The target was a bacterial PIN domain-containing protein. Its binding site was a largely helical surface, with exposed leucines and aromatic rings bordered by acidic side chains and short loops.

Target sequence: MIDTNAVIDYLGNKLPGAGMDFMNSVVDAVPNLSVITKIEVLDFNTPNEHYQLLIGFMNDVRVIDLTESIVEKCIEICKNHKTKLPDALIAATALVHGLTILTRNTKDFQSIAGLGYVNPYEL

Starting minibinder, 77 residues: SAQRRRAYRIGYSRAIESHEKLGLVDENGNPMESAELDRAFAQFIEEVDRRLDRGEDLSDEDMERILDRYVKPIEER

Predicted complex (target, then binder):
Amino acid sequence: MIDTNAVIDYLGNKLPGAGMDFMNSVVDAVPNLSVITKIEVLDFNTPNEHYQLLIGFMNDVRVIDLTESIVEKCIEICKNHKTKLPDALIAATALVHGLTILTRNTKDFQSIAGLGYVNPYEL
Amino acid sequence: SAQRRRAYRIGYSRAIESHEKLGLVDENGNPMESAELDRAFAQFIEEVDRRLDRGEDLSDEDMERILDRYVKPIEER
């Protein structure tokens, strides 16, 4: 599951070469994004042509909506960790769906038990 | 499809790079206005969709070549 910064940098072609190759293979296989990531990517004040291209991309990936299971897991994470709410929702989504988080900021997730993560910037 | 997702990335990368540097030009090197940019990117996606619907296999280089027909960055000096 791709976090907000990683998807933005992938779309902008700003990952290191090995990271771009890895992300291409992930995106080729129908990537998973949290609905929180979709919101964060699309809430930027951007030119209309940027926005339309981002919308087109988001309509062709798997966006995972918030379910009761995800909300309950997020509440558990927030009670047991100092994780910010957007990151807690992303982590909860990944845990409920058995997904690994692709993120530059592995320190934001490393305290959460059972959560897998990979840094595509350091491959 | 995987190729459609790559087309959106290639278009977005072109738009971002050009906004950071100099702007965007048409095939003949003329500066483009916002409404022309919207149409040009839409035409790029439509052309990619037509080729994919015919069963063509487009590389990233093929997509960049198609995009160049509609939108080019101004060269940095």

All structures and binding outcomes described here were computed, and none was measured.

Helix 1 of the binder supplied most of the starting interface. Its R5 formed a salt bridge with target D60, while its Y8, R9 and Y12 covered a patch that included target Y10, L11, L53 and F57. Helix 2 lay against target N48, E49 and L53. Each round altered the template, meaning the best design up to that point.

Round 1 combined L37I and F41Y in helix 2, and predicted affinity was about the same. Isoleucine kept the leucine's contact with target E49. The tyrosine stayed on target L53 but left E49, and binder D38 lost its hydrogen bond to target N48. The starting design remained the template.

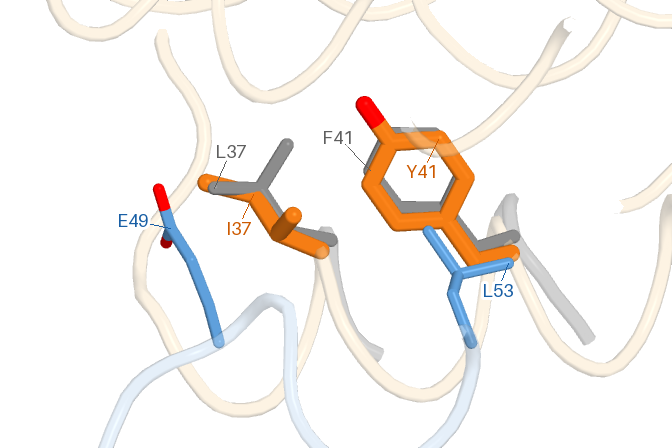
L37I and F41Y beside target E49 and L53, with old side chains in gray, new ones in orange and target residues in blue. Only one of the repeated predictions is pictured each time, with dashes for its possible hydrogen bonds; the text goes by what most predictions agree on, which may be fewer bonds.

In round 2, D38N left predicted binding essentially level and was not kept. The neutral amide removed a negative charge near target E49 and rested against that residue, but it gave up the hydrogen bond to target N48. The two effects may have cancelled.

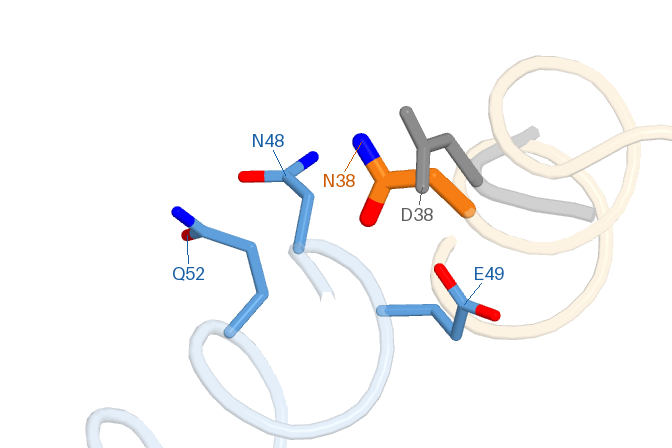
D38N with target N48, E49 and Q52.

Round 3 placed R4Y and A15E in helix 1 and gave a poorer predicted binder. R4 had only grazed target D60, whereas A15 had sat against target H50 and made a backbone hydrogen bond to it. The variant could not be positioned reliably, so its contacts are unknown. Glutamate may have been too large for the alanine's place, but neither substitution was tested alone.

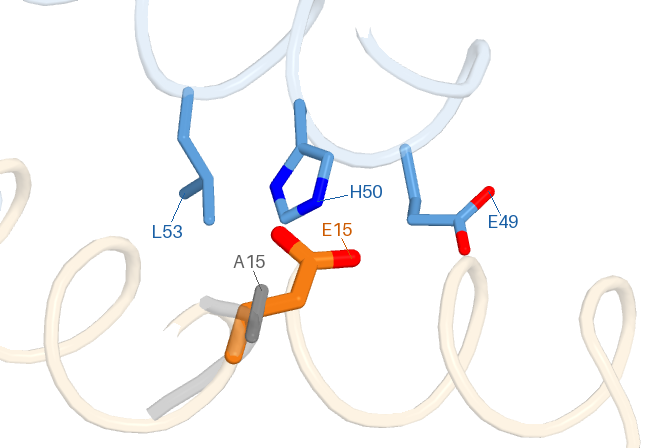
A15E with target E49, H50 and L53.

With D68R and Y70E in round 4, predicted affinity fell. Neither helix 3 position held a lasting contact with the target before or after, and binder I45 actually gained one with target L53. The contacts do not explain the loss.

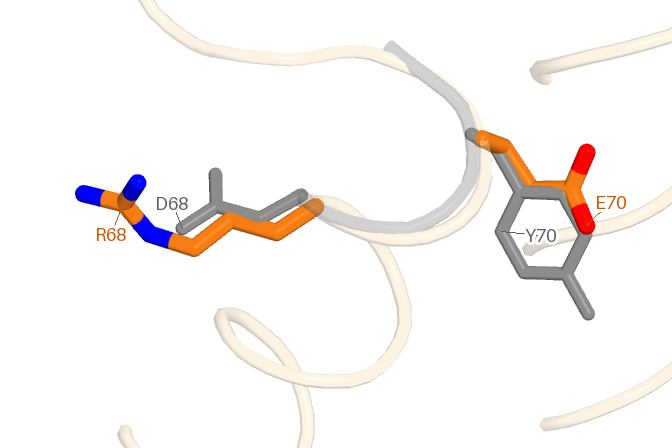
D68R and Y70E, with no target residue near enough to draw.

Round 5 paired S1Q with D38N, and the modelled interface was no better or worse. At the binder's N-terminus, glutamine lost the backbone hydrogen bond to target D60. N38 lay against target N48 and E49 and bonded to the E49 backbone, possibly compensating. Neither substitution was retained.

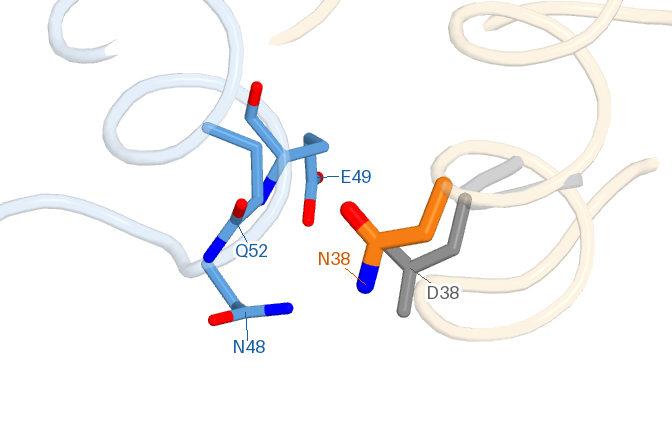
D38N alongside target N48, E49 and Q52.

Round 6 introduced G11A in helix 1, and predicted affinity rose sharply. Glycine had scarcely reached target L53, while the alanine methyl group packed against it. Elsewhere, binder A15 stopped packing against target H50, and binder D38 no longer held its charge close to target E49. The methyl probably filled a small hydrophobic gap, and alanine's greater helix propensity may also have helped. This design became the template.

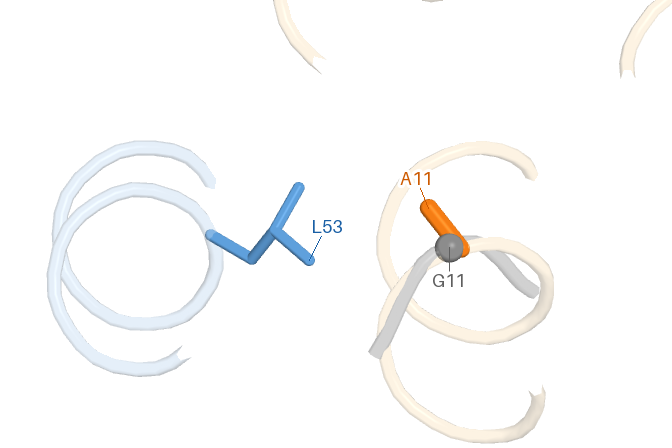
G11A next to target L53.

R4Y and R5N, in round 7, made a poorer predicted binder. Position 4 stayed at the fringe of the site. R5 had stretched across target V30 and P31, paired with D60 and hydrogen-bonded to the backbone of V27, D28 and D60. Of those polar links, the shorter asparagine kept only the one to V27. That loss was the likely cause, although the tyrosine's share was not separated.

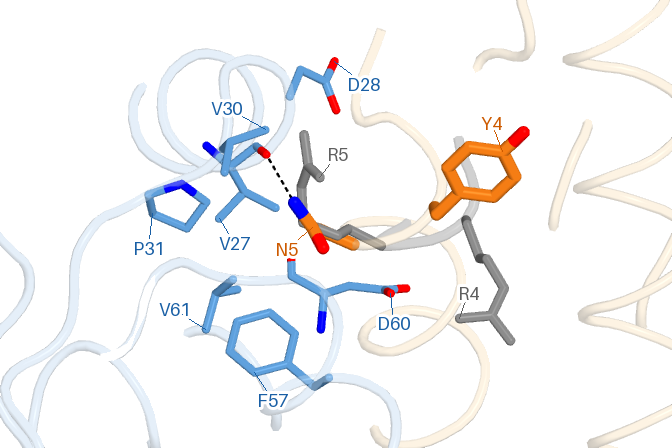
R4Y and R5N with target V27, D28, V30, P31, F57 and D60.

In round 8, F41L caused the modelled interface to deteriorate severely. The phenylalanine had packed against target E49 and L53, and leucine hardly reached either. Hydrogen bonds from binder A15 to target H50 and from binder S34 to target E49 also disappeared. Since tyrosine had been tolerated, this position seemed to need the reach of a six-membered ring.

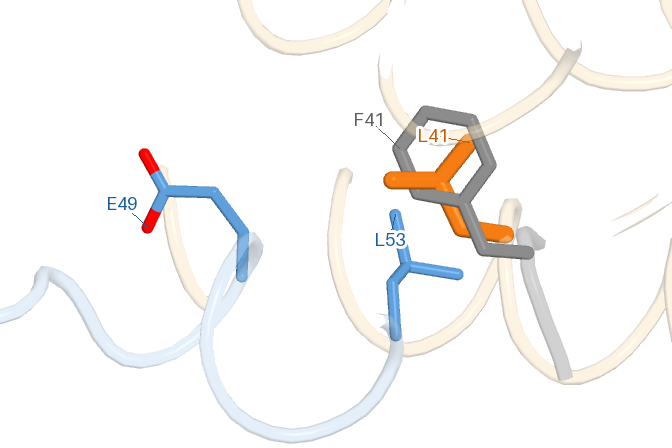
F41L with target E49 and L53.

Round 9 tried R5E with Y8F, and predicted affinity fell. Phenylalanine preserved the tyrosine's packing against target L53, G56 and F57. Glutamate, however, lost the arginine's hydrogen bonds and put a negative charge beside target D60. Binder R4 picked up a salt bridge to that aspartate, but the charge reversal remained the more plausible source of the decline.

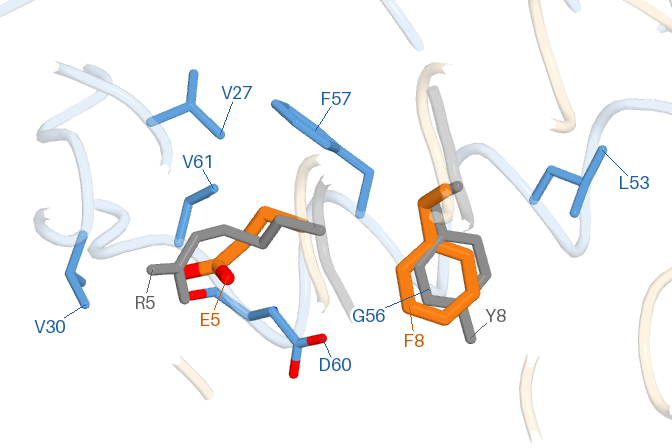
R5E and Y8F with target V27, L53, G56, F57 and D60.

A11G and D38S followed in round 10, and the modelled interface deteriorated. Returning to glycine all but removed that position's contact with target L53. Serine kept the hydrogen bond to target N48 but no longer touched E49. The result agreed with round 6 on the value of the methyl group, though the serine may have contributed.

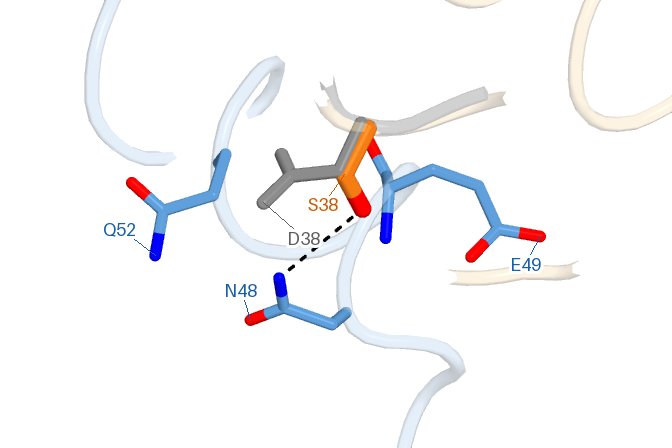
D38S with target N48, E49 and Q52.

Round 11 made Q3R near the start of helix 1, with no appreciable change in predicted affinity. Neither side chain engaged the target consistently, so the added charge presumably had no partner. The template still carried only G11A.

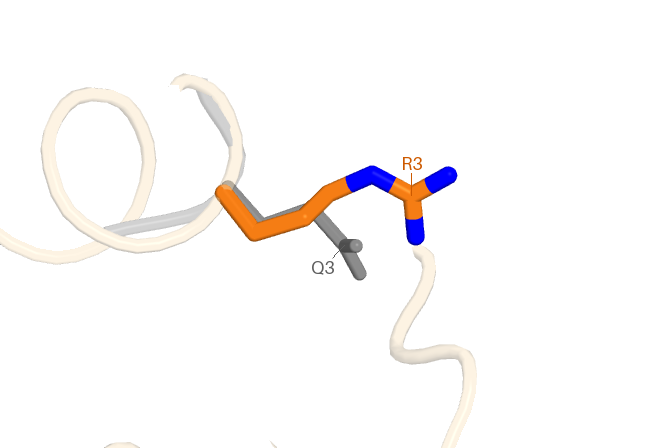
Q3R, with no target residue within drawing range.

S13T, in round 12, gave a comparable predicted binder and was not adopted. Threonine preserved the serine's hydrogen bonds to the backbone of target L11 and added contact with target G12 and N13. Extra packing on this polar edge apparently counted for little.

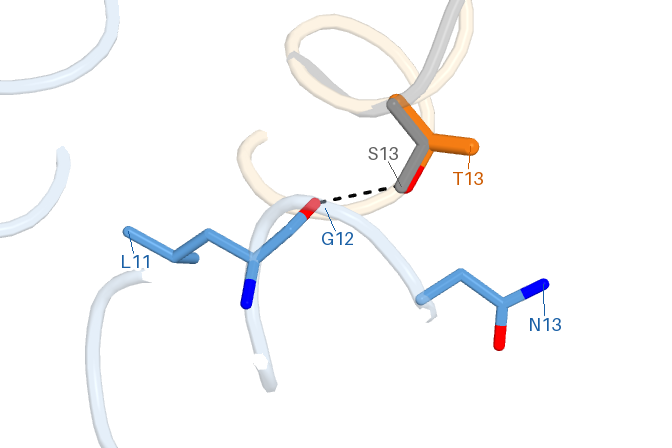
S13T with target L11, G12 and N13.

Round 13 tested F41W, and predicted affinity fell. Tryptophan held on to target L53 but not E49. Its helix 2 neighbours L37 and D38 also came away from target E49, and D38 lost its bond to target N48. The bulkier ring may have pushed the helix off the surface, suggesting an upper size limit here.

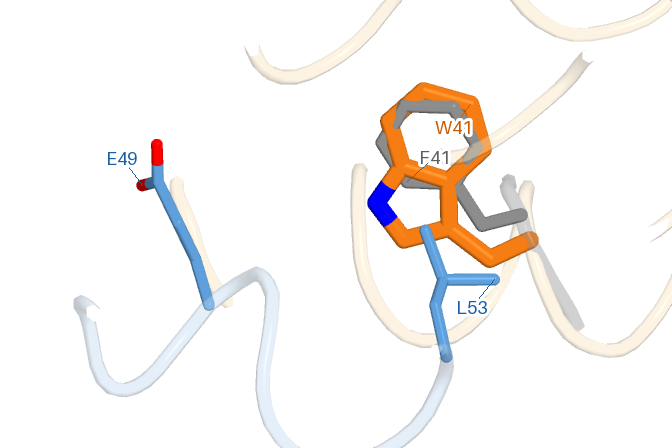
F41W with target E49 and L53.

Round 14 brought R9Q and E20H into helix 1 and produced a better predicted binder. Like the arginine, glutamine lay against target Y10 and L11, but its hydrogen bond now went to the Y10 backbone. Histidine gave up the salt bridge from binder E20 to target K14 and found no stable partner. Nearby, binder H19 gained hydrogen bonds to target E49 and H50, while binder S13, A15 and S34 lost hydrogen bonding. The credit cannot be divided between the substitutions, and both entered the template.

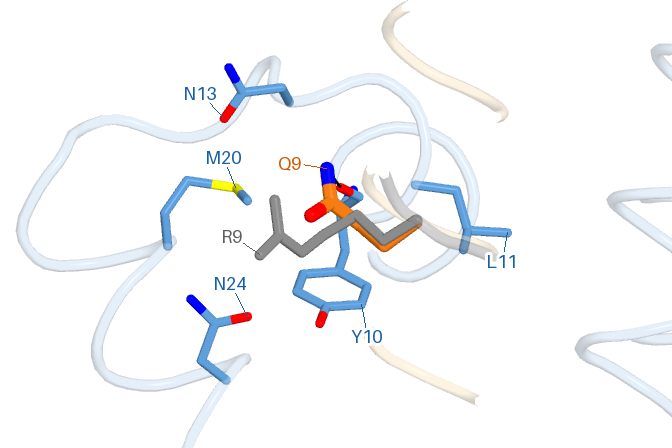
R9Q with target Y10, L11, N13, M20 and N24.

In round 15, M32L in the loop after helix 1 left predicted affinity about where it was. Methionine had only brushed target P47 and E49, and leucine brushed P47 alone. Binder D38 lost its packing against target E49 at no evident cost. The template kept methionine.

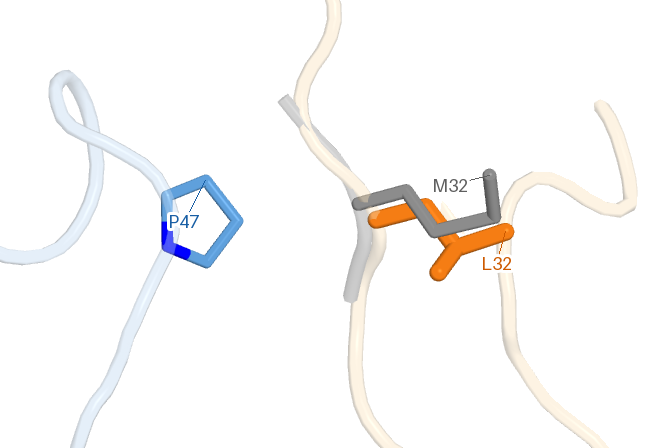
M32L near target P47.

Q9M, in round 16, gave a far poorer predicted binder. Methionine still covered target Y10 and L11 and even reached M20, but the hydrogen bond to the Y10 backbone was gone. Binder H19 also lost packing against target E49, as did binder P31 against target P47 and H50. Arginine and glutamine can both donate hydrogen bonds, so position 9 probably needed a donor more than additional hydrophobic surface.

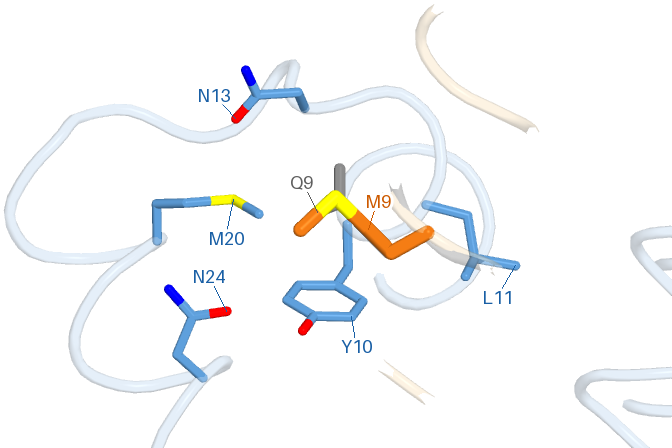
Q9M with target Y10, L11, N13, M20 and N24.

Round 17 combined P31F in the binder's loop with D49F in helix 2, and the modelled interface improved. F31 met target P47 and H50, as the proline had, while F49 stayed clear of the target, like the aspartate before it. Binder S13 gained packing against target G12, and binder S34 a backbone hydrogen bond to target E49. In exchange, binder E33 lost its bond to target N48 and binder F41 left target E49. The larger ring at position 31 may have covered its partners better, but neither substitution was isolated. Both were kept.

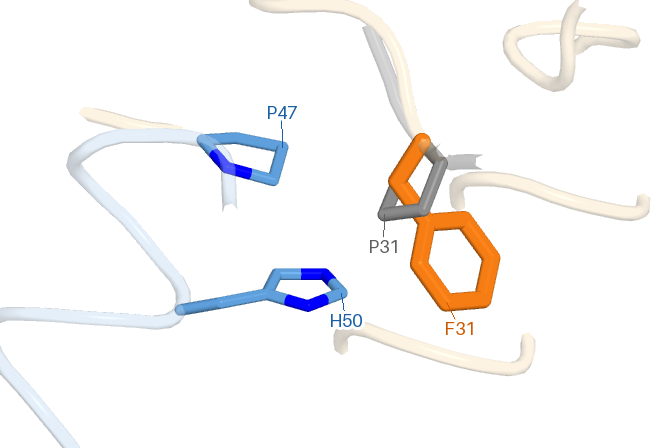
P31F with target P47 and H50.

The best design overall was the one from round 17, carrying G11A, R9Q, E20H, P31F and D49F. It was a far better predicted binder than the starting design, and its interface was modelled with confidence.

Final sequence: SAQRRRAYQIAYSRAIESHHKLGLVDENGNFMESAELDRAFAQFIEEVFRRLDRGEDLSDEDMERILDRYVKPIEER

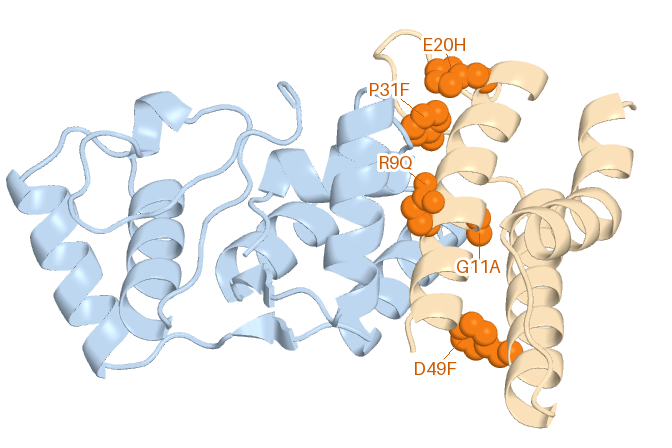
The whole final complex, with the target in pale blue, the binder in pale orange and the side chains that differ from the start as orange spheres.

Taken together, the predictions favored a binder that packed closely around target L53, using Y8, A11 and Y12 from helix 1 and F41 and I45 from helix 2. Size mattered there: alanine did far better than glycine at position 11, and position 41 suited phenylalanine, with tyrosine tolerated alongside L37I. Around this core they favored arginine at binder position 5, reaching target D60 and the nearby backbone, and a hydrogen-bond donor such as glutamine at position 9, facing target Y10. Binder H19 and F31 covered the target's P47, E49 and H50 edge, although the support for F31 came only from a paired substitution. Binder positions 3, 13, 32 and 38 each accepted a substitution with little predicted effect.

The clearest things to avoid, by these predictions, were glycine at 11, leucine or tryptophan at 41, and methionine at 9. Paired substitutions also argued against a short or acidic residue at 5, glutamate at 15 with tyrosine at 4, and D68R with Y70E in helix 3.